Substitutions in a minibinder against a Nocardioides MarR family regulator

The target, a MarR family winged helix-turn-helix transcriptional regulator from Nocardioides: MVNEVVARDAAIEELTTALLSTTRTLRSLSQREVIKVEGLRRADIPLLRQLAEHGPLRPGTIAERLFVGPSVVSRQLTTLVADGLVTRRSDPADARADLIDITAHGRDRLSSLWSGFVDHVGTRMDAWAEPDLTTLVRLLTDLNHSLNPAVPSTELEGTA

The starting binder, 83 residues long: MSYLEAFKENGPEASLDAFILYLSSAEPYLAWEALVDDGSPEESVKEQKEYAKKHAKKKAKKLGVPEEEYDELFEVFKEEMRQ

The two are predicted to dock like this:
């Protein structure tokens, strides 16, 4: 009984250490292993992802979520509009504010980036048997549900 | 042992607080590095670097890091991110 509690606590500690180390590794991989895609700059990728995932956003919201200075975001957006990767429109709720949205061209560039990254990860996982990959995906999915303090509106999706 | 000493000896895995500080301070610096690598205008590079320093100082203060350690700690963070 007591020995089982100690072993469980040790396993949780090891898991915590492994999760933190994995997070750092993934960040480093993402930053150092730049997957080049024509027409994309490294600084613009997180901005385009935010728009693709969360829809039209105000420039201030973009700056807050990306930890980028507001003036820096403003300059990025000017370039992205000129390159046809995003659009800028008046916010229907407040004509003094702008809404930024990703274009089909921007989404295509992100899709190319994602495909390249998946291929890159795949080459690093060549030694892994397919069942182990499947198990890892399941375990990570379960872990994310256990650690996620906010549950998506699955109640709406589940009742459909 | 000071926060700086623990981080320098053991890296971001030294403690959860050290790792949280590393990650939360890293995001603005990673954005700065991307601007540098892209050859972005000097204004944007400089403004983002100052923004990152301000953000990191705010977080370090909340975690109780002594102010005299800020500059060296941020250089160690920057070096750690390049590995």
């Amino acid at each position: 009984m007591v020995n089982e509690v100690v072993a469980r606590d040790a396993a949780i500690e090891e898991l915590t250490t492994a999760l933190l180390s994995t997070t750092r590794t993934l960040r480093s991989l993402s930053q150092r292993e730049v997957i080049k895609v024509e027409g994309l700059r490294r600084a613009d990728i997180p901005l385009l992802r935010q728009l693709a995932e969360h829809g039209p956003l105000r420039p201030g919201t973009i700056a807050e979520r990306l930890f980028v200075g507001p003036s820096v975001v403003s300059r990025q957006l000017t370039t992205l509009v000129a390159d046809g990767l995003v659009t800028r429109r008046s916010d229907p709720a407040d004509a003094r504010a702008d809404l930024i949205d990703i274009t089909a061209h921007g989404r295509d560039r992100l899709s190319s980036l994602w495909s390249g990254f998946v291929d890159h990860v795949g080459t690093r996982m060549d030694a892994w048997a397919e069942p182990d990959l499947t198990t890892l995906v399941r375990l990570l999915t379960d872990l994310n549900h256990s650690l996620n303090p906010a549950v998506p509106s699955t109640e709406l999706e589940g009742t459909a | 042992m000071s926060y700086l000493e623990a981080f320098k000896e053991n890296g971001p895995e030294a403690s959860l607080d050290a790792f949280i500080l590393y990650l939360s301070s890293a995001e603005p610096y990673l954005a700065w590095e991307a601007l540098v690598d892209d050859g972005s205008p000097e204004e944007s590079v400089k403004e983002q670097k100052e923004y990152a320093k301000k953000h990191a100082k705010k977080k370090a203060k909340k975690l109780g890091v002594p102010e005299e350690e800020y500059d060296e700690l941020f250089e160690v963070f920057k070096e750690e991110m390049r590995q």

The target site is largely helical and rich in arginine, including Arg24, Arg27, Arg42 and Arg75. Leu20 and a loop bearing Phe67, Val68 and Gly69 supply nonpolar surface. All structures and binding effects here are computed, not measured, and may be mistaken. Each step makes substitutions in the running best, initially the starting binder, and is compared with it.

Step 1. Y3F alters a helix 1 residue with no steady target contact, and L30D replaces a helix 2 leucine lying against target Arg27 and Gln31. The modelled interface improves, and both substitutions are carried forward. Asp30 keeps both contacts and adds a salt bridge to Arg27, the likeliest source of the gain, although Y3F is not tested separately. The binder's Met81 backbone also gains a hydrogen bond to Arg27, while its Gln83 loses one to target Arg32.

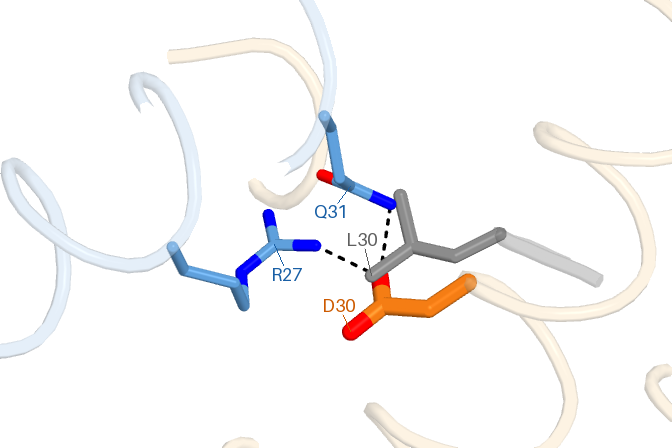
L30D beside target Arg27 and Gln31, with the old side chain gray, the new one orange and target residues blue. The close-ups each come from a single predicted structure, whose polar contacts are dashed; the description keeps to bonds found in a majority of the models.

Step 2. F19K and Y22S change helix 2, where Phe19 touches target Leu20, and Tyr22 touches target Leu20 and Arg24 and hydrogen-bonds to Arg27. Predicted binding is reduced. Neither new residue holds a steady contact. Uncovering the nonpolar Leu20 may be the cost, though binder Leu23 now meets it.

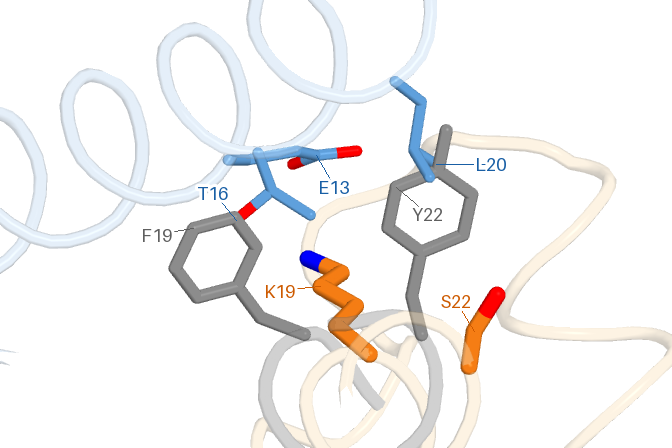
Y22S and F19K with target Glu13, Thr16 and Leu20, the old binder overlaid on the new pose.

Step 3. In helix 2, E33R replaces a glutamate that grazes target Arg42, and A34S an alanine resting against target Arg42 and Ala43. Predicted binding is essentially unchanged, and the running best stays. Arg33 only brushes target Gln31, while Ser34 keeps alanine's contacts, probably because it is nearly as small.

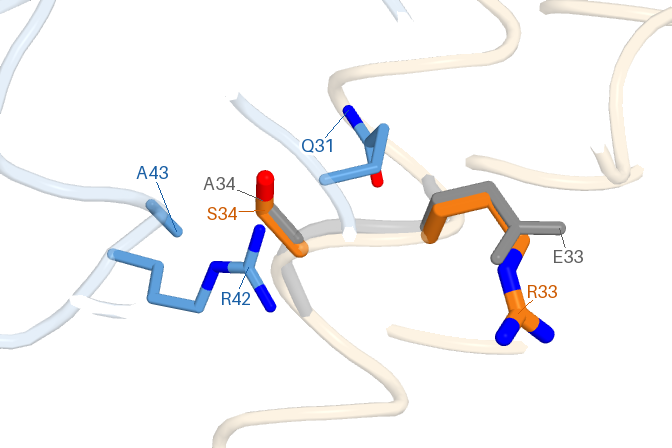
A34S and E33R with target Gln31, Arg42 and Ala43.

Step 4. A34L enlarges that same alanine, and E43Q neutralizes a helix 3 glutamate salt-bridged to target Arg75. The predicted loss is large. The binder can no longer be placed reliably, so new contacts are unknown. Crowding by leucine and loss of the charge are both possible causes.

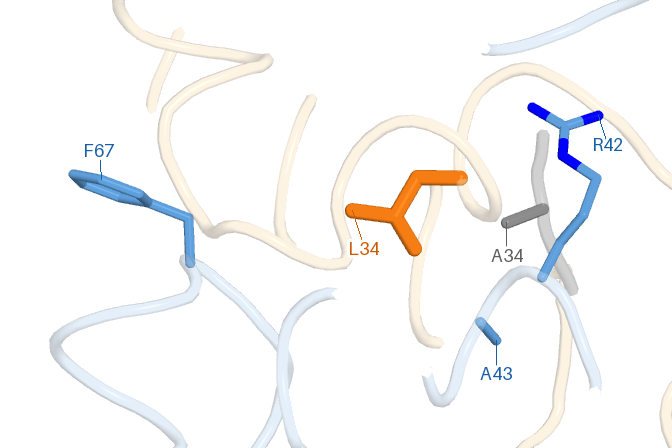
A34L with target Arg42, Ala43 and Phe67, the variant overlaid on the earlier pose.

Step 5. D38S replaces a helix 2 aspartate that lies against target Arg41 and Arg42 and hydrogen-bonds to the backbone of Arg42 and Ala43. E80D shortens a helix 4 glutamate paired with target Arg24. The modelled interface deteriorates. Asp80 keeps its salt bridge and Ser38 the hydrogen bonds, so the lost packing and negative charge at position 38 are the likelier explanation.

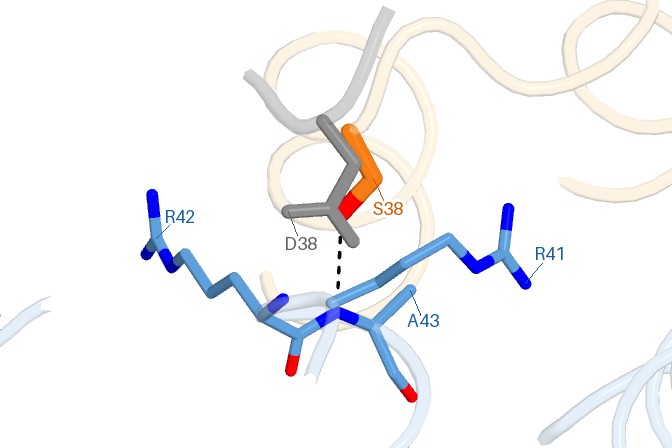
D38S with target Arg41, Arg42 and Ala43.

Step 6. A31Y enlarges a helix 2 alanine that just reaches target Val68, while E43K reverses the charge facing target Arg75. The pair is predicted to diminish binding sharply, leaving no dependable arrangement of the complex. Tyrosine may not fit, or lysine may repel the arginine.

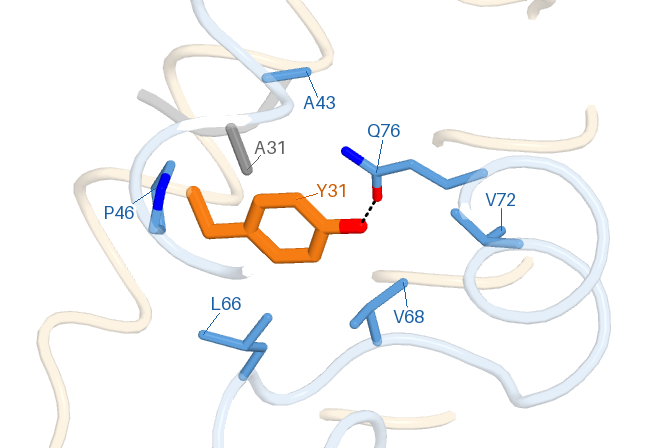
A31Y with target Ala43, Pro46, Leu66, Val68, Val72 and Gln76.

Step 7. F19V shrinks the side chain on target Leu20, and E43L makes the partner of target Arg75 nonpolar. Predicted binding is greatly reduced, and the binder's position becomes uncertain. Valine may fall short of Leu20, and leucine cannot pair with a charge, but their effects cannot be separated.

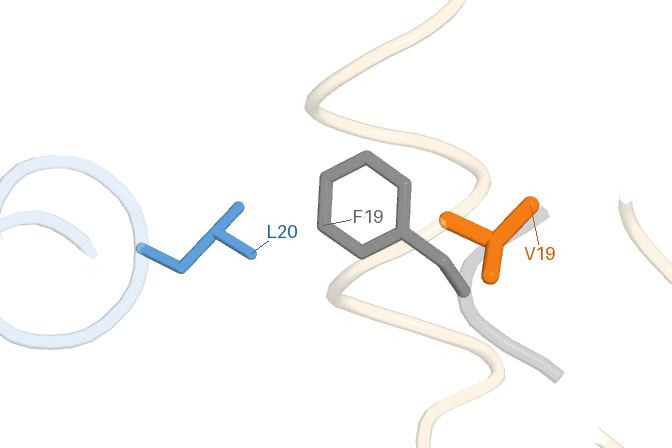
F19V with target Leu20.

Step 8. D30P replaces the aspartate bridging to target Arg27, and A34I the alanine against target Arg42 and Ala43. The modelled interface deteriorates markedly. Pro30 still touches Arg27 but loses the bridge and target Gln31. Ile34 keeps its neighbours, yet binder Leu35 leaves Ala43. Proline may disturb helix 2, and the branched isoleucine may push it outward.

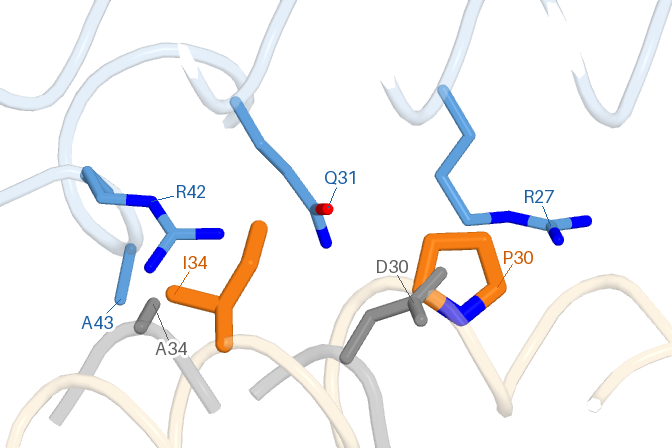
A34I and D30P with target Arg27, Gln31, Arg42 and Ala43.

Step 9. E43Q again neutralizes the partner of target Arg75, now with R82Q at a helix 4 residue that skims target Arg27. Predicted binding holds about level, and neither is kept. Gln82 has no steady contact, and Gln43 lies against Arg75 without a salt bridge. That bridge thus seems dispensable, which points to A34L as the problem in step 4.

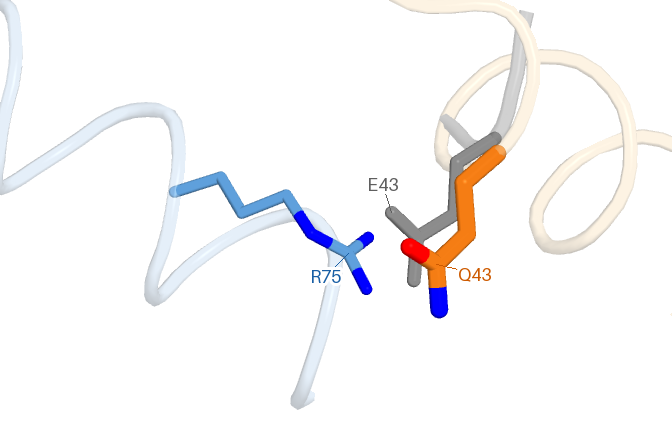
E43Q with target Arg75.

Step 10. Y22M replaces the tyrosine touching target Leu20, Arg24 and Arg27, and D30F the aspartate paired with Arg27. The result is a predicted loss. Met22 makes no steady contact, and Phe30 touches Arg27 with no charge to offer. Binder Glu33 takes up a salt bridge to Arg27, apparently without compensating.

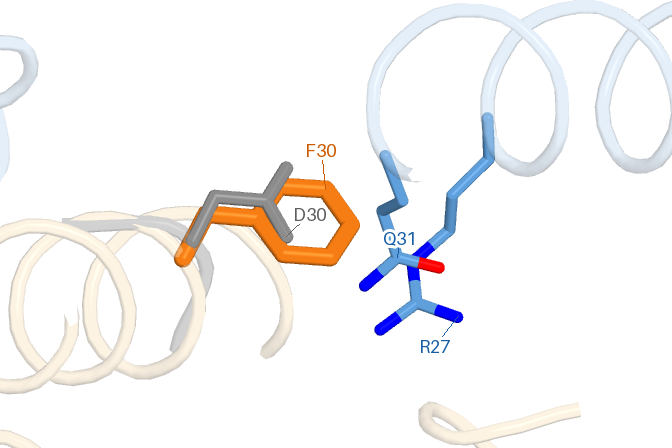
D30F with target Arg27 and Gln31.

Step 11. H55T replaces a helix 3 histidine resting on target Phe67, and R82W the arginine at the fringe of target Arg27. Together they are predicted to diminish binding. Neither new residue engages the target steadily, though binder Glu33 gains a bridge to target Arg42. Losing the ring contact with Phe67 is a plausible cause.

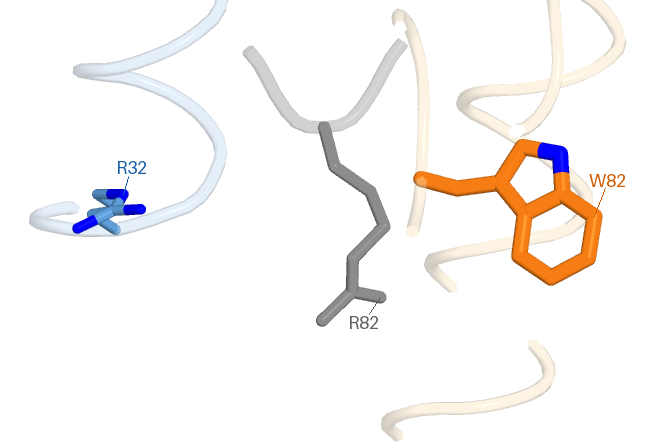
R82W with target Arg32.

Step 12. D30F again replaces the partner of target Arg27, this time with S44D at a helix 3 serine that touches target Val72 and hydrogen-bonds to Arg75. Predicted binding is reduced. Asp44 gains a salt bridge to Arg75, but Arg27 loses both its bridge and its hydrogen bond to binder Met81. With step 10, this suggests that Arg27 prefers an acid to a ring.

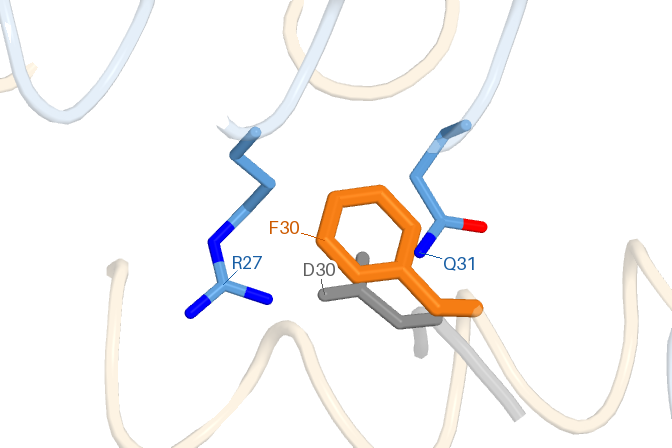
D30F beside target Arg27 and Gln31.

Step 13. E27K reverses the charge of a helix 2 residue lying on target Phe67, and A56F enlarges a helix 3 alanine with no steady target contact. Predicted binding is improved, and this variant becomes the running best. Lys27 still lies on Phe67 and Phe56 stays off the target, so the contacts do not explain the gain.

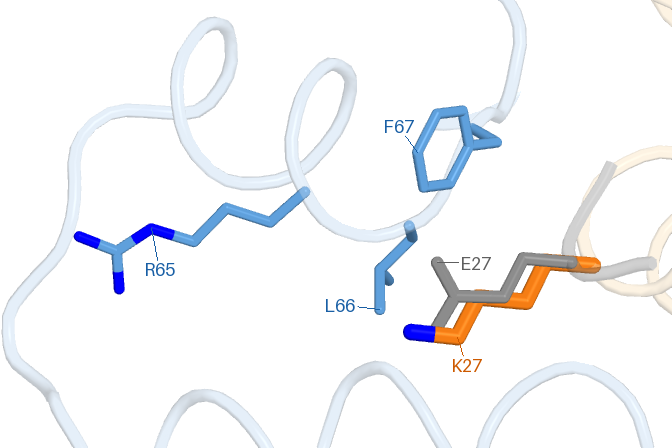
E27K with target Arg65, Leu66 and Phe67.

Step 14. In helix 3, E47Q neutralizes a glutamate bridged to target Arg75. Q48H replaces a glutamine that touches target Val68 and hydrogen-bonds to the backbone of Phe67 and Gly69. A large predicted loss follows. Gln47 merely brushes target Ser71, His48 keeps only Val68, and binder Leu35, Glu43 and Ser44 each lose a contact. One or both of the lost polar interactions probably hold this helix in place.

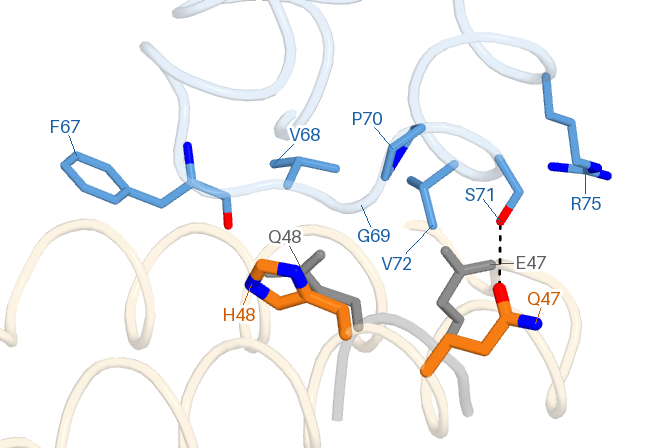
Q48H and E47Q with the target stretch from Phe67 to Val72, and Arg75.

Step 15. Y22Q replaces the tyrosine now resting on target Arg24, and Y51I a helix 3 tyrosine covering target Phe67, Val68 and Gly69. There is no clear change in predicted binding, and the running best stands. Gln22 has no steady contact and Ile51 only grazes the loop, while binder Glu47 gains contacts with target Gly69 and Ser71. Neither tyrosine seems essential, which shifts suspicion toward F19K in step 2 and D30F in step 10.

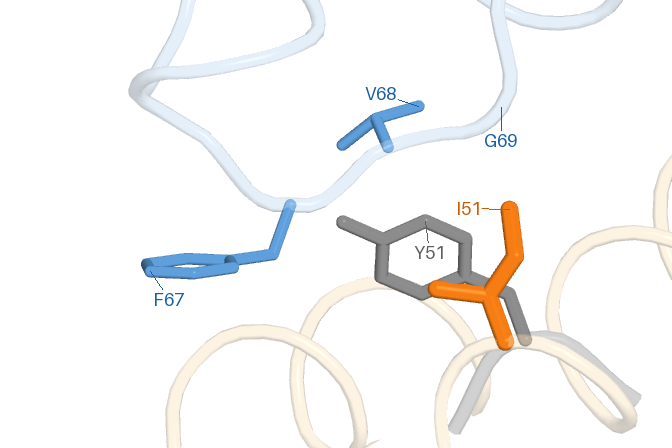
Y51I with target Phe67, Val68 and Gly69.

Step 16. P12Y replaces a loop proline against target Arg24, and E43Y the glutamate against target Arg75. Predicted binding falls steeply, and no trustworthy pose emerges. Either bulky ring could crowd its arginine, and removing proline could loosen the binder's loop.

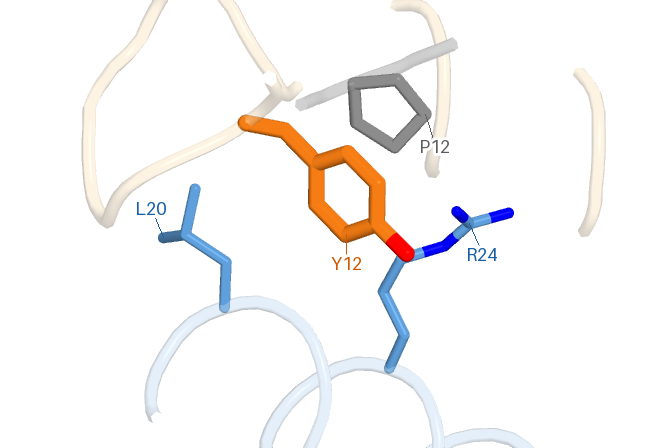
P12Y with target Leu20 and Arg24, the variant overlaid on the earlier pose.

Step 17. D38Q replaces the aspartate bonded to the backbone of target Arg42 and Ala43, and E43L again puts leucine by target Arg75. The modelled interface deteriorates severely, leaving the binder's placement unresolved. Glutamine may be too long for those backbone bonds, but E43L also features in the loss at step 7 and could be responsible.

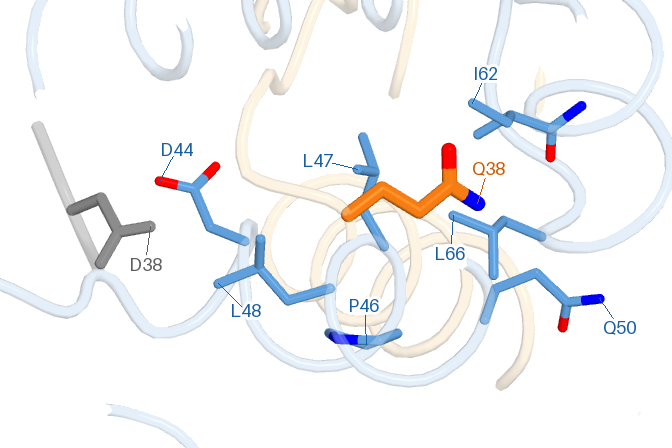
D38Q with target Asp44, Pro46, Leu47, Leu48, Gln50, Ile62 and Leu66, the variant overlaid on the earlier pose.

The best design overall comes from step 13 and carries Y3F, E27K, L30D and A56F. Its interface is confidently modelled, and its predicted binding is far better than at the start.

Its sequence: MSFLEAFKENGPEASLDAFILYLSSAKPYDAWEALVDDGSPEESVKEQKEYAKKHFKKKAKKLGVPEEEYDELFEVFKEEMRQ

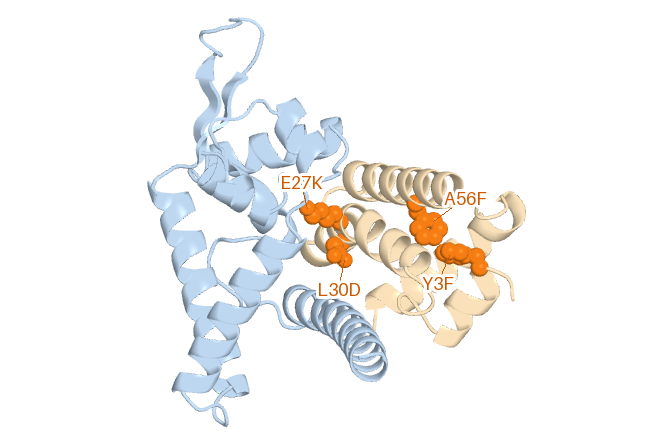
The final complex, with the target pale blue, the binder pale orange and side chains differing from the start as orange spheres.

The predictions favor a binder whose helices 2 and 3 set acids against the target's arginines: Asp30 at Arg27, Asp38 at Arg41 and Arg42, and Glu47 at Arg75. They also favor hydrogen bonds to the target backbone from binder Asp38 and Gln48, and rings at binder positions 19 and 55 to cover target Leu20 and Phe67. Binder position 34 appears to need a small side chain, alanine or serine, and position 43 a polar one, glutamate or glutamine. Positions 22, 33 and 51 look more tolerant, and Lys27 with Phe56 is favored as a pair.

The predictions argue against bulk at binder positions 31 and 34, proline or phenylalanine at 30, and lysine, leucine or tyrosine at 43. Because every substitution is tested with a partner, these preferences remain inferences.